# Side-chain preferences at a nanobody interface with a Malacalcyonacea protein

The target is a partial protein sequence from Malacalcyonacea, possibly a single domain of a larger protein. The modelled binding site spans several strands, including one near the C-terminus, together with neighboring loops and the N-terminal segment.

Target sequence: MENGKIRDNQITASTQHNYGHRAPNGRLNFRAGSGRTGAWSSLRNDRNQWLQVDFQRSTIITGISTQGRTDCCNQFIQSYTISFSDDGKNFRSYKPGGMLKVFRGNSDRSSIVNRVVTPSIKARFIRIHPRVFHHHISMRAEFYGCSY

The binder is a 125-residue nanobody (VHH) with three variable loops, CDR1, CDR2 and CDR3.

Starting sequence: QVQLVESGGGSVQAGGSLRLSCVASGDIDSNFAFGWFRQAPGKEREGVAALIALFGPTYYADSVKGRFTVSLDNAKNTVYLQMNSLKPEDTALYYCAAERRGYIISFSPSDYDYWGQGTQVTVSA

Folding the sequences together gives this model.
Amino acid sequence: MENGKIRDNQITASTQHNYGHRAPNGRLNFRAGSGRTGAWSSLRNDRNQWLQVDFQRSTIITGISTQGRTDCCNQFIQSYTISFSDDGKNFRSYKPGGMLKVFRGNSDRSSIVNRVVTPSIKARFIRIHPRVFHHHISMRAEFYGCSY
Amino acid sequence: QVQLVESGGGSVQAGGSLRLSCVASGDIDSNFAFGWFRQAPGKEREGVAALIALFGPTYYADSVKGRFTVSLDNAKNTVYLQMNSLKPEDTALYYCAAERRGYIISFSPSDYDYWGQGTQVTVSA
């Protein structure tokens, strides 16, 4: 995401607070400017929100990084879950060992928190589903892996 | 600017081992990905192994899984390819490659920004 090889049209969300908070702001280390805030922000603060990446081909994901909102407001997600899909329509929750994995997220708006995804996920589409948040659902993210 | 210099190539009998080294220099940080590629005469360059510096996750082509190991020594900015149980089919020119901010990497040569000159590996039957 940060390097721009995943294009803005590959990054979507369930909702956005407004155009200035749109999903492509959710790139790791994204900086506010030109009418854009320092993260993706949802419209609503509920458990139905997600940030999605379409890798455009089957990708093995082994790691995730998260950040909060950089420009203001002390907003960040404190925990999240993952779902994934091959067709962009039918999503499955990431349940290693049969239980929904709740990843610990951020505790401030600026630090990068890295999490290992073990076992790995093989999919074309990935969604981050915020659970616990501080002030508002706002985030930046990065994915690590390999496309074969 | 980044420079990559491979070494450790040579001739070995089938079943033998070699360790390739790639020294990276210049504007290097922890956000790089590194790949090993190979090219046999008359064939296209193919990916062999790769790693992402940040975590150190490693990836392998199916043809080398279980035989080859890629690793990084951050203190020396050196990427290694340990090649065990070598086969005549592994005979090729081996290249080191690097991608700045390589977070989702591939075995496509076009995704890598920097390349070494290559080191020859020859495996006799």

Residues are numbered sequentially along each chain, not by an antibody scheme. All structures and outcomes here come from computation, not from an assay. Each trial mutates the best design so far, called the incumbent, and is compared with it.

In the starting complex, CDR3 pairs its backbone with that of target Gly145 and Ser147, while CDR2 covers the adjacent surface around target Thr62, Asn114 and Tyr144. Charged CDR3 side chains reach target Glu2 and Lys5.

## The aromatic residues of CDR2

In trial 1, there is reason to expect that F55S/Y59H makes binding much weaker. In the incumbent, binder Phe55 lies against target Gly63, Asn114 and Tyr144, while binder Tyr59 covers target Thr62, Gly145 and Cys146 and hydrogen-bonds to the threonine. The mutant cannot be placed reliably on the target, so its contacts are unknown. Replacing two large rings with smaller, polar groups plausibly removes too much buried surface, although the share of each mutation is unresolved.

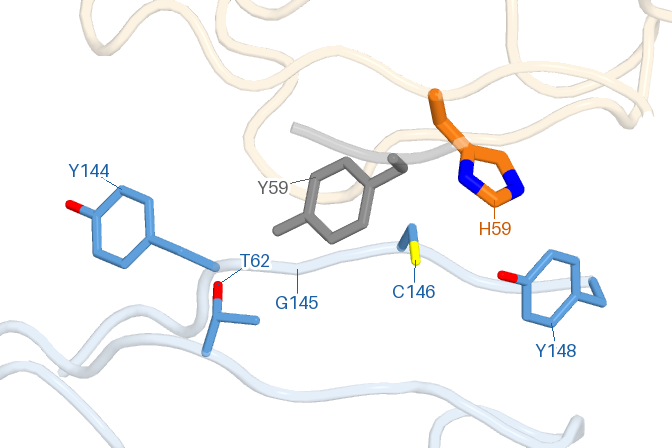
Binder mutation Y59H is shown with the old side chain in gray, the new one in orange, and target Thr62, Tyr144, Gly145, Cys146 and Tyr148 in blue. Each close-up shows one of several predicted models, with close polar atoms joined by dashes; the description keeps to bonds found in a majority of the models.

For the binder carrying I52V/F55H in trial 2, the predicted association is strongly disfavored relative to the incumbent. Binder Ile52 rests on target Tyr144 and Gly145, whereas the shorter valine makes no lasting contact. His55 keeps only a marginal touch with target Asn114. A new salt bridge between binder Asp111 and target Arg57 appears insufficient to offset the lost nonpolar packing, and the starting design remains the incumbent.

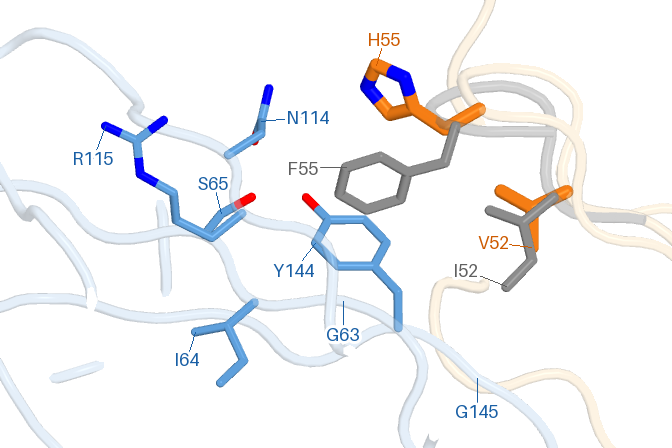
I52V/F55H is shown with target Gly63, Asn114, Tyr144 and Gly145.

## The target's N-terminal segment and C-terminal strand

When N31R/Y103S is introduced in trial 3, the modelled complex is tighter. Asn31 in CDR1 has no stable target partner, but the longer, positively charged arginine forms a salt bridge with target Glu2. In CDR3, Ser103 gives up the tyrosine's hydrogen bond to Glu2 and instead bonds to target Glu142 and the backbone of Phe143, while keeping the packing and backbone pairing at this position. Binder Glu99 also gains contacts with target Asn3 and Lys5, as does binder Ile104 with target Cys146. The mutations may be complementary, with arginine taking over Glu2 as serine engages the strand. Both are carried forward.

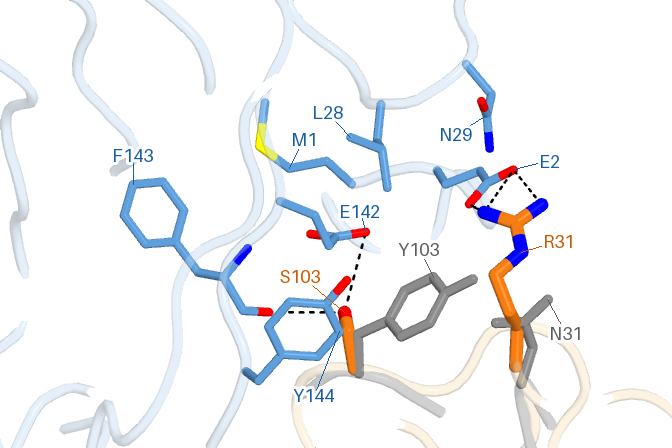
N31R/Y103S is shown with target Glu2, Glu142, Phe143 and Tyr144.

For this binder, I105V in trial 4 is predicted to help binding. Both residues make backbone hydrogen bonds to target Gly145 and Ser147, but valine also meets Cys146, a contact that isoleucine makes in the starting design and lacks in the incumbent. Elsewhere, binder Leu54 reaches target Asn114, binder Phe55 reaches target Val116, and the backbone of binder Arg100 bonds to target Asn3. Valine keeps the β-branching that suits an extended backbone, and its smaller size may let the surfaces settle together. The mutation is retained.

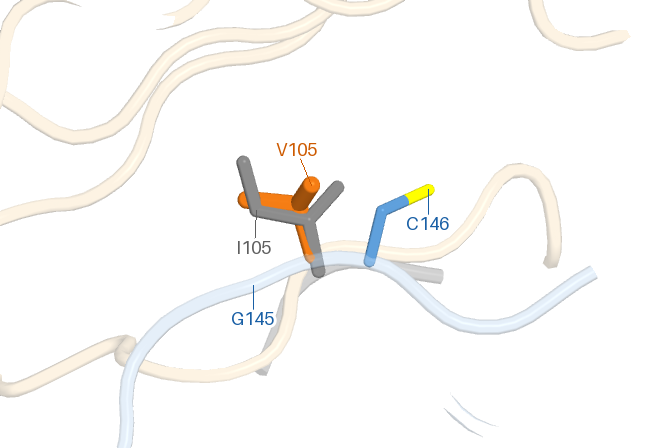
I105V is shown beside target Gly145 and Cys146.

Applied in trial 5, Y59E/I104F is predicted to be detrimental to binding. Binder Glu59 loses all of the tyrosine's contacts with target Thr62, Gly145 and Cys146. Binder Phe104 occupies much the same hydrophobic site as isoleucine, by the target's Phe55, Thr59 and Phe143, adding Ile61 and losing Ser147. The hydrogen bond from binder Ser103 to target Glu142 also disappears. The uncovered Thr62 patch is a likely cost, but the larger ring at 104 could contribute, and neither mutation is kept.

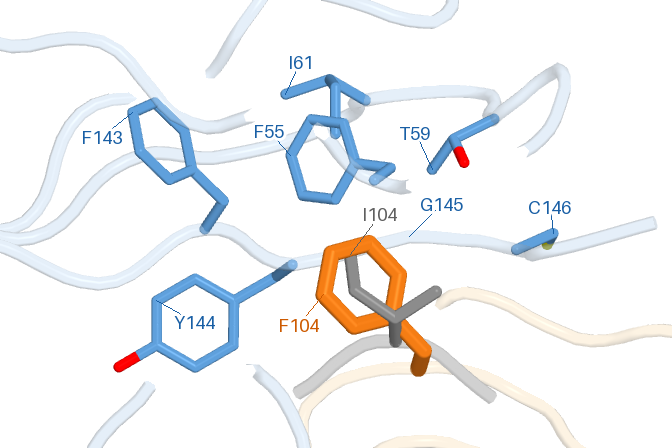
I104F is shown among target Phe55, Thr59, Ile61 and Phe143.

In trial 6, there is reason to expect that R31N/V105L makes binding much weaker. Returning binder position 31 to asparagine removes the salt bridge with target Glu2. Leu105 preserves the backbone pairing but leaves target Cys146, and the additional contacts that arrived with valine in trial 4 vanish. The pair thus undoes features of two earlier gains, which may account for the size of the loss.

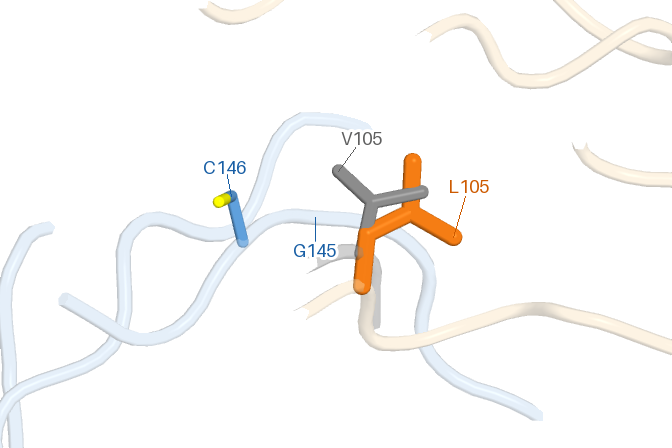
V105L is shown beside target Gly145 and Cys146.

For the binder carrying R31E/Y112I in trial 7, the computed association is strongly disfavored relative to the incumbent. No dependable arrangement of the complex emerges. In the incumbent, binder Arg31 pairs with target Glu2, while binder Tyr112 only grazes target Lys5. Repulsion between two glutamates is a reasonable explanation, though the tyrosine could also matter by supporting the shape of CDR3.

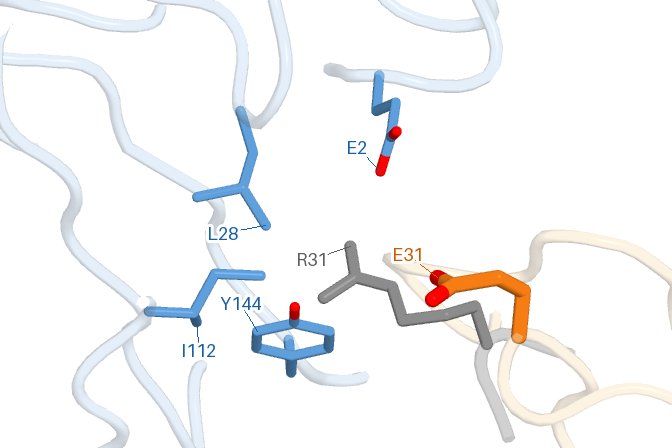
R31E is shown with target Glu2, Leu28, Ile112 and Tyr144.

## The Thr62 patch and the flanks of CDR3

When P57Q/S106T is introduced in trial 8, the predicted complex is tighter. Binder Pro57 simply rests against target Thr62. Glutamine keeps that contact and adds hydrogen bonds to both the side chain and the backbone of the threonine. Binder Thr106 stays peripheral, brushing target Arg57 as well as Ser147. The new hydrogen bonds offer the clearest rationale, although neither mutation is tested alone. Both are carried forward, despite lost contacts between binder Leu54 and target Asn114 and between binder Arg100 and target Asn3.

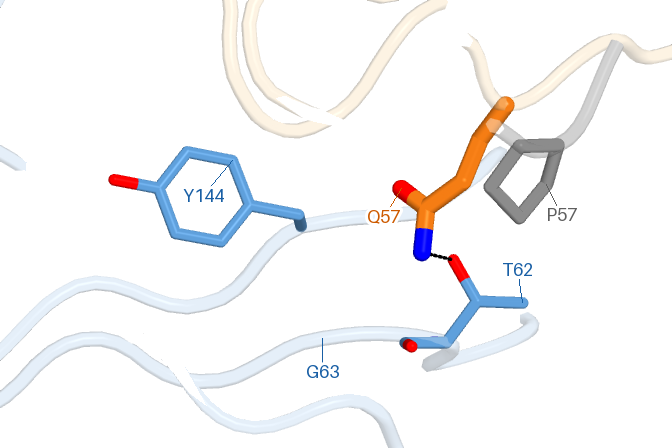
P57Q is shown with target Thr62, Gly63 and Tyr144.

For this binder, Y59L/V105L in trial 9 is computed to be binding-neutral. Binder Leu59 leaves target Thr62 and Gly145 and lies against Cys146 and Tyr148, while binder Leu105 this time keeps its contact with Cys146. Within CDR2, Leu54 and Phe55 gain contacts, Ile52 loses its packing, and Gln57 trades a hydrogen bond for a contact with target Gly145. Gains and losses apparently balance, which suggests that the hydroxyl of binder Tyr59 is dispensable and that leucine at 105 is not always costly. The incumbent stands.

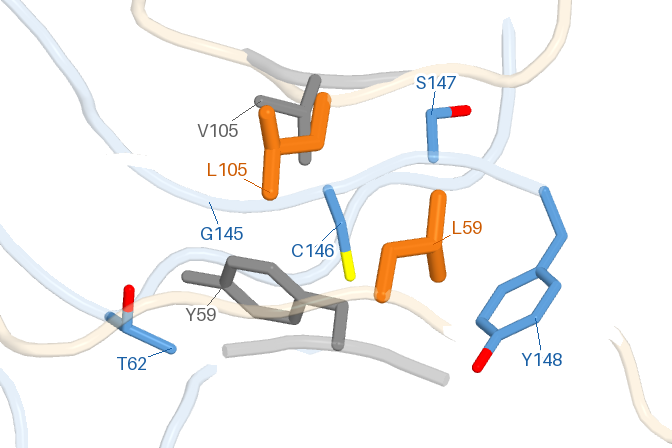
Y59L/V105L is shown with target Thr62, Gly145, Cys146, Ser147 and Tyr148.

Applied in trial 10, R101Y is predicted to be neutral for binding. Binder Tyr101 loses the arginine's salt bridge with target Glu2 and its packing against Asn3, yet still lies against Glu2 and bonds to Asn3 through its backbone. The charge at this position therefore seems unnecessary, perhaps because binder Arg31 already pairs with the same glutamate. Arg101 stays in the incumbent.

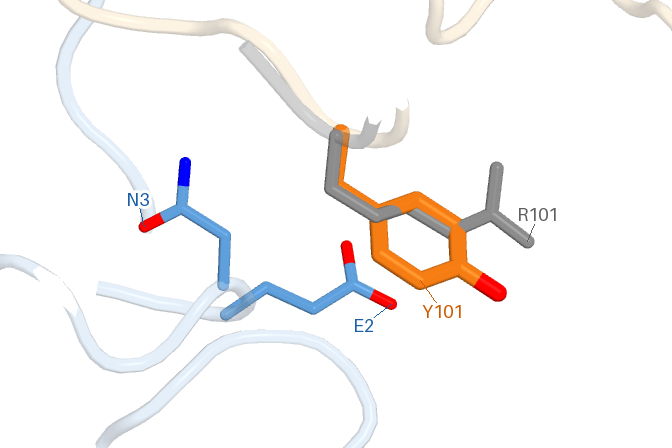
R101Y is shown beside target Glu2 and Asn3.

In trial 11, there is reason to expect that G56L/Y59W makes binding stronger. Binder Trp59 covers target Thr62, Gly145 and Cys146 as tyrosine does, without the hydrogen bond, and its larger ring may bury this patch more fully. Binder Leu54 and Arg100 recover the contacts lost in trial 8, and binder Phe55 extends to target Arg115. Position 56 has no persistent target contact before or after, but replacing glycine could restrain CDR2, so the gain cannot be assigned to tryptophan alone. Both mutations enter the incumbent.

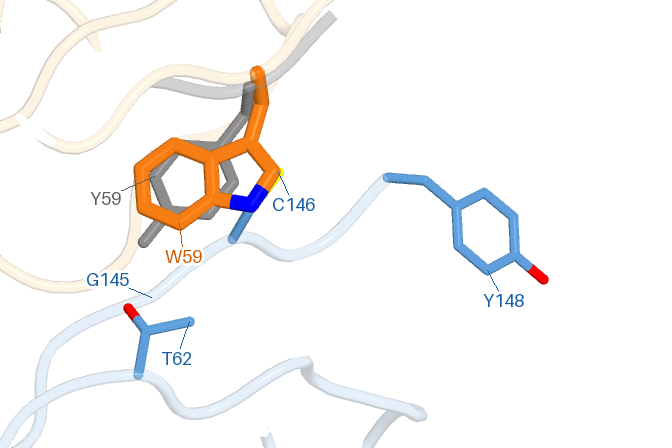
Y59W is shown with target Thr62, Gly145, Cys146 and Tyr148.

## CDR3 along the C-terminal strand

For the binder carrying S103T/F107V in trial 12, the modelled association is strongly disfavored relative to the incumbent. Binder Thr103 keeps the bonds to the target backbone but loses the one to Glu142, and binder Val107 loses the phenylalanine's faint contacts with target Cys146 and Ser147. CDR2 also loosens: Gln57 loses its bond to the backbone of target Thr62, and Trp59 leaves target Thr62 and Gly145. The added methyl at 103 may misorient the hydroxyl, or the ring at 107 may help support the neighboring loop.

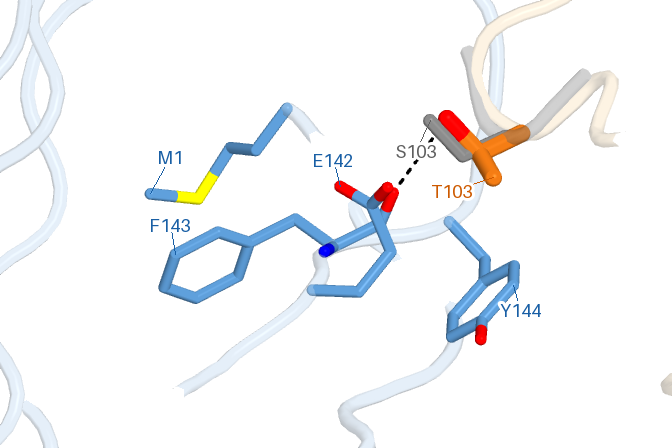
S103T is shown with target Met1, Glu142, Phe143 and Tyr144.

When R101Y/V105Y is introduced in trial 13, the predicted complex is much weaker. Binder Tyr101 again gives up the salt bridge with target Glu2. Tyr105 maintains the backbone pairing but loses target Cys146, and binder Phe55 and Arg100 lose target Arg115 and Asn3, respectively. Because R101Y alone is neutral in trial 10, albeit on an earlier incumbent, V105Y is the likelier cause. An aromatic ring may be too large for the space that valine fills.

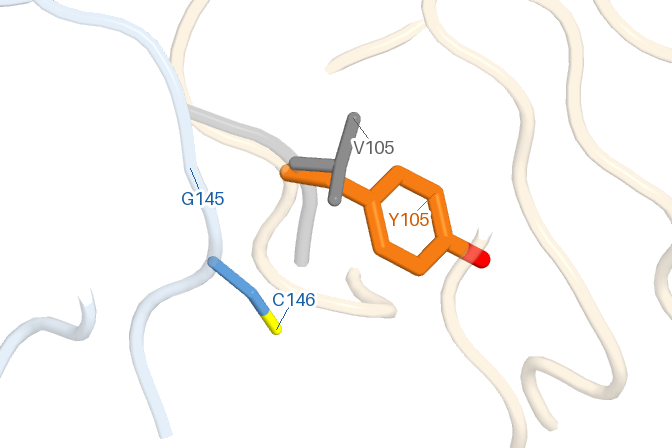
V105Y is shown beside target Gly145 and Cys146.

For this binder, G102N/T106Y in trial 14 is expected to hinder binding severely. Binder Asn102, like glycine, only skims target Asn3. Binder Tyr106 makes fuller contact than threonine with target Arg57 and Ser147, and binder Asp111 gains a salt bridge with that arginine. In CDR2, however, Leu54, Phe55 and Gln57 lose packing against target Asn114, Arg115 and Thr62, respectively. Added bulk at the rim or a changed CDR3 backbone may shift the binder at the expense of CDR2.

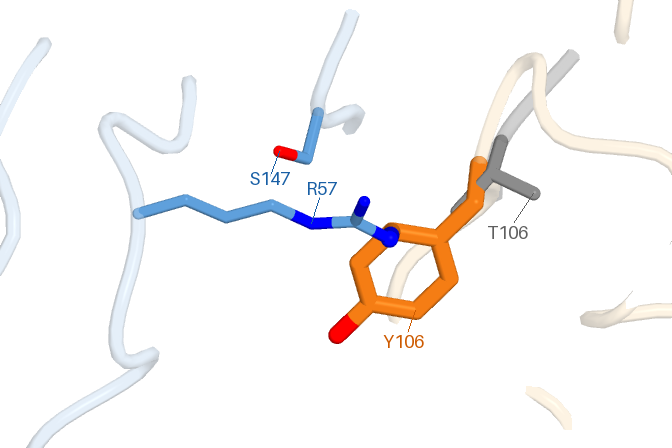
T106Y is shown beside target Arg57 and Ser147.

## Contacts across the three loops

Applied in trial 15, F55Y/V105I is predicted to be detrimental to binding. Binder Tyr55 gains a hydrogen bond to the backbone of target Ile64 but loses Arg115, and binder Gln57 loses its bond to the backbone of target Thr62. Ile105 makes the same contacts as valine, although it reverses the favorable mutation of trial 4. Either change could be responsible, and the new hydrogen bond does not rescue the pair.

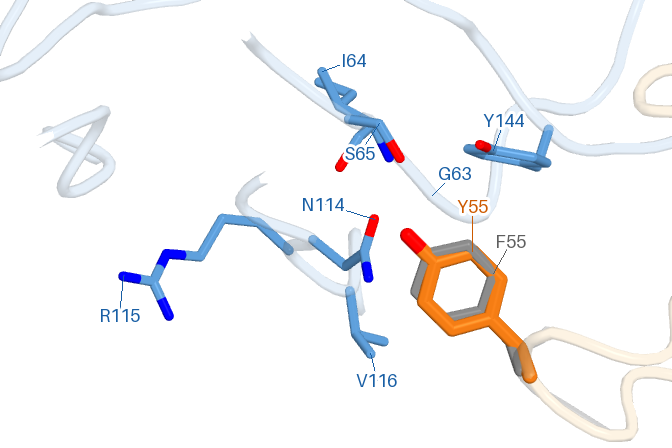
Binder F55Y is shown with target Gly63, Ile64, Asn114, Arg115, Val116 and Tyr144.

In trial 16, there is reason to expect that G102I makes binding weaker. Glycine and isoleucine both have only slight contact with target Asn3, so local contacts do not explain the result. Elsewhere, binder Ile52, Phe55 and Glu99 lose interactions with target Gly145, Arg115 and Asn3, respectively, while binder Asp111 gains a salt bridge with target Lys5. Glycine may permit a CDR3 conformation that larger residues adopt less easily, which would also fit trial 14.

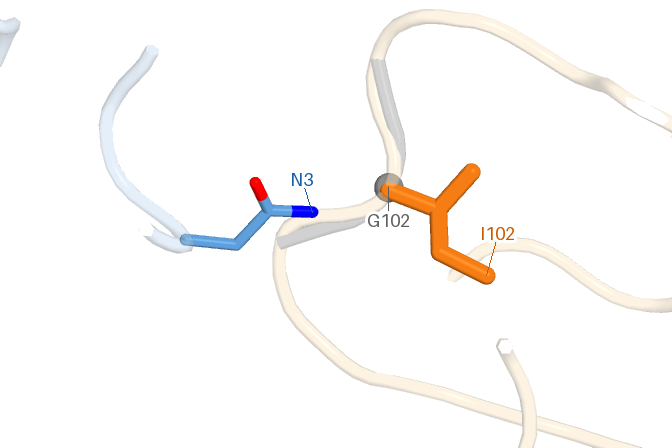
G102I is shown beside target Asn3.

For the binder carrying R31H/W59R in trial 17, the predicted association is strongly disfavored relative to the incumbent. Binder His31, shorter than arginine and mostly uncharged, loses the salt bridge with target Glu2 and merely brushes Ile112. Binder Arg59 keeps target Cys146 and bonds to the backbone of Ser147, but uncovers Thr62 and Gly145. Binder Phe55 and Gln57 also lose interactions. Giving up both the charge pair and the aromatic cover plausibly explains the large decline.

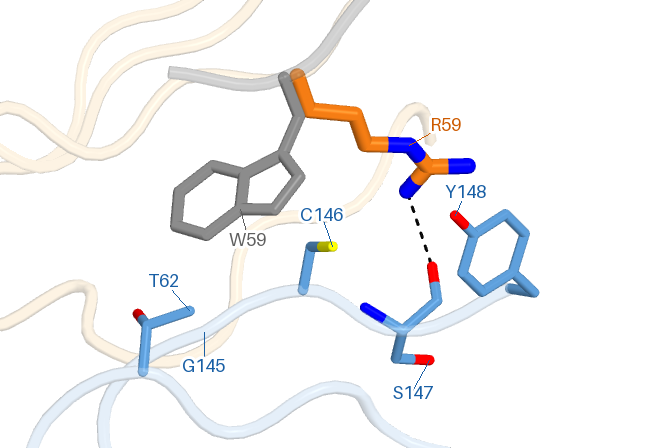
W59R is shown with target Thr62, Gly145, Cys146, Ser147 and Tyr148.

When Q57A/T106S is introduced in trial 18, the modelled complex is weaker. Binder Ala57 cannot make the glutamine's hydrogen bonds and scarcely reaches target Thr62, whereas Ser106 keeps the same light contacts as threonine. Binder Phe55 loses target Arg115, and binder Asp111 gains a salt bridge with target Arg57. The result supports a role for the glutamine's amide, though positions 57 and 106 again change together. The incumbent is unchanged.

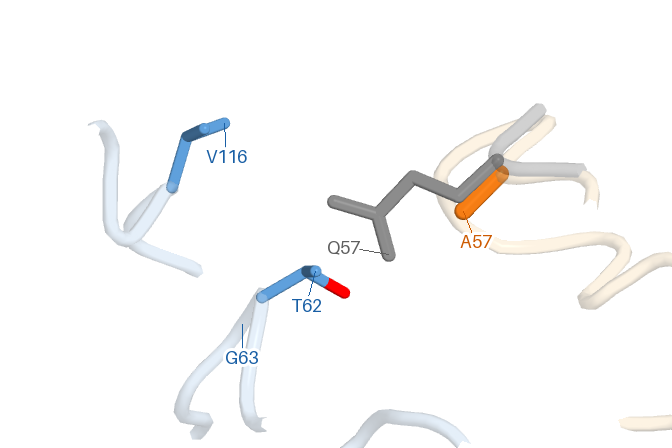
Q57A is shown with target Thr62, Gly63 and Val116.

## The resulting interface

The best design overall is the one from trial 11, which carries N31R/G56L/P57Q/Y59W/Y103S/I105V/S106T. It is predicted to bind far better than the starting design, and its interface is modelled with confidence.

Final sequence: QVQLVESGGGSVQAGGSLRLSCVASGDIDSRFAFGWFRQAPGKEREGVAALIALFLQTWYADSVKGRFTVSLDNAKNTVYLQMNSLKPEDTALYYCAAERRGSIVTFSPSDYDYWGQGTQVTVSA

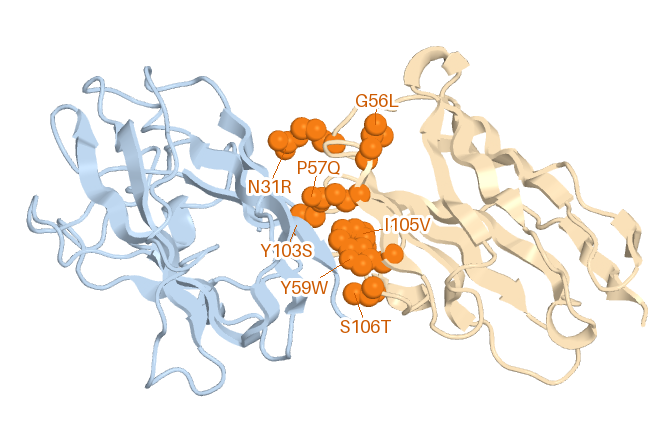
The whole final complex is shown with the target in pale blue, the binder in pale orange, and side chains that differ from the start as orange spheres.

## What the target wants from a binder

The predictions favor a CDR3 that pairs its backbone with target Gly145 and Ser147 and carries compact side chains. In the binder, this means glycine at 102, serine at 103 to bond with target Glu142 and Phe143, isoleucine at 104 in the hydrophobic site, and valine at 105 against target Cys146. The preferences at 102 and 105 have support from single mutations, while most others are inferred from pairs.

In CDR2, they favor nonpolar Ile52, Leu54 and Phe55 around target Tyr144, a hydrogen-bonding glutamine at 57 for target Thr62, and a large hydrophobic residue at 59, where the best design has tryptophan. At the target's N-terminus, they favor binder Arg31 opposite Glu2, whereas the charge at binder position 101 appears optional. Binder Glu99 and Asp113 pair with target Lys5, although neither is tested.

The predictions disfavor variants that remove the positive charge at binder position 31, put small polar residues at 55 or charged ones at 59, replace Gly102, or introduce tyrosine at 105 or 106. Even conservative pairs such as F55Y/V105I can be costly, and S103T/F107V fares far worse. An extra hydrogen bond or salt bridge is no guarantee of a predicted gain when CDR2 loses contact in the process.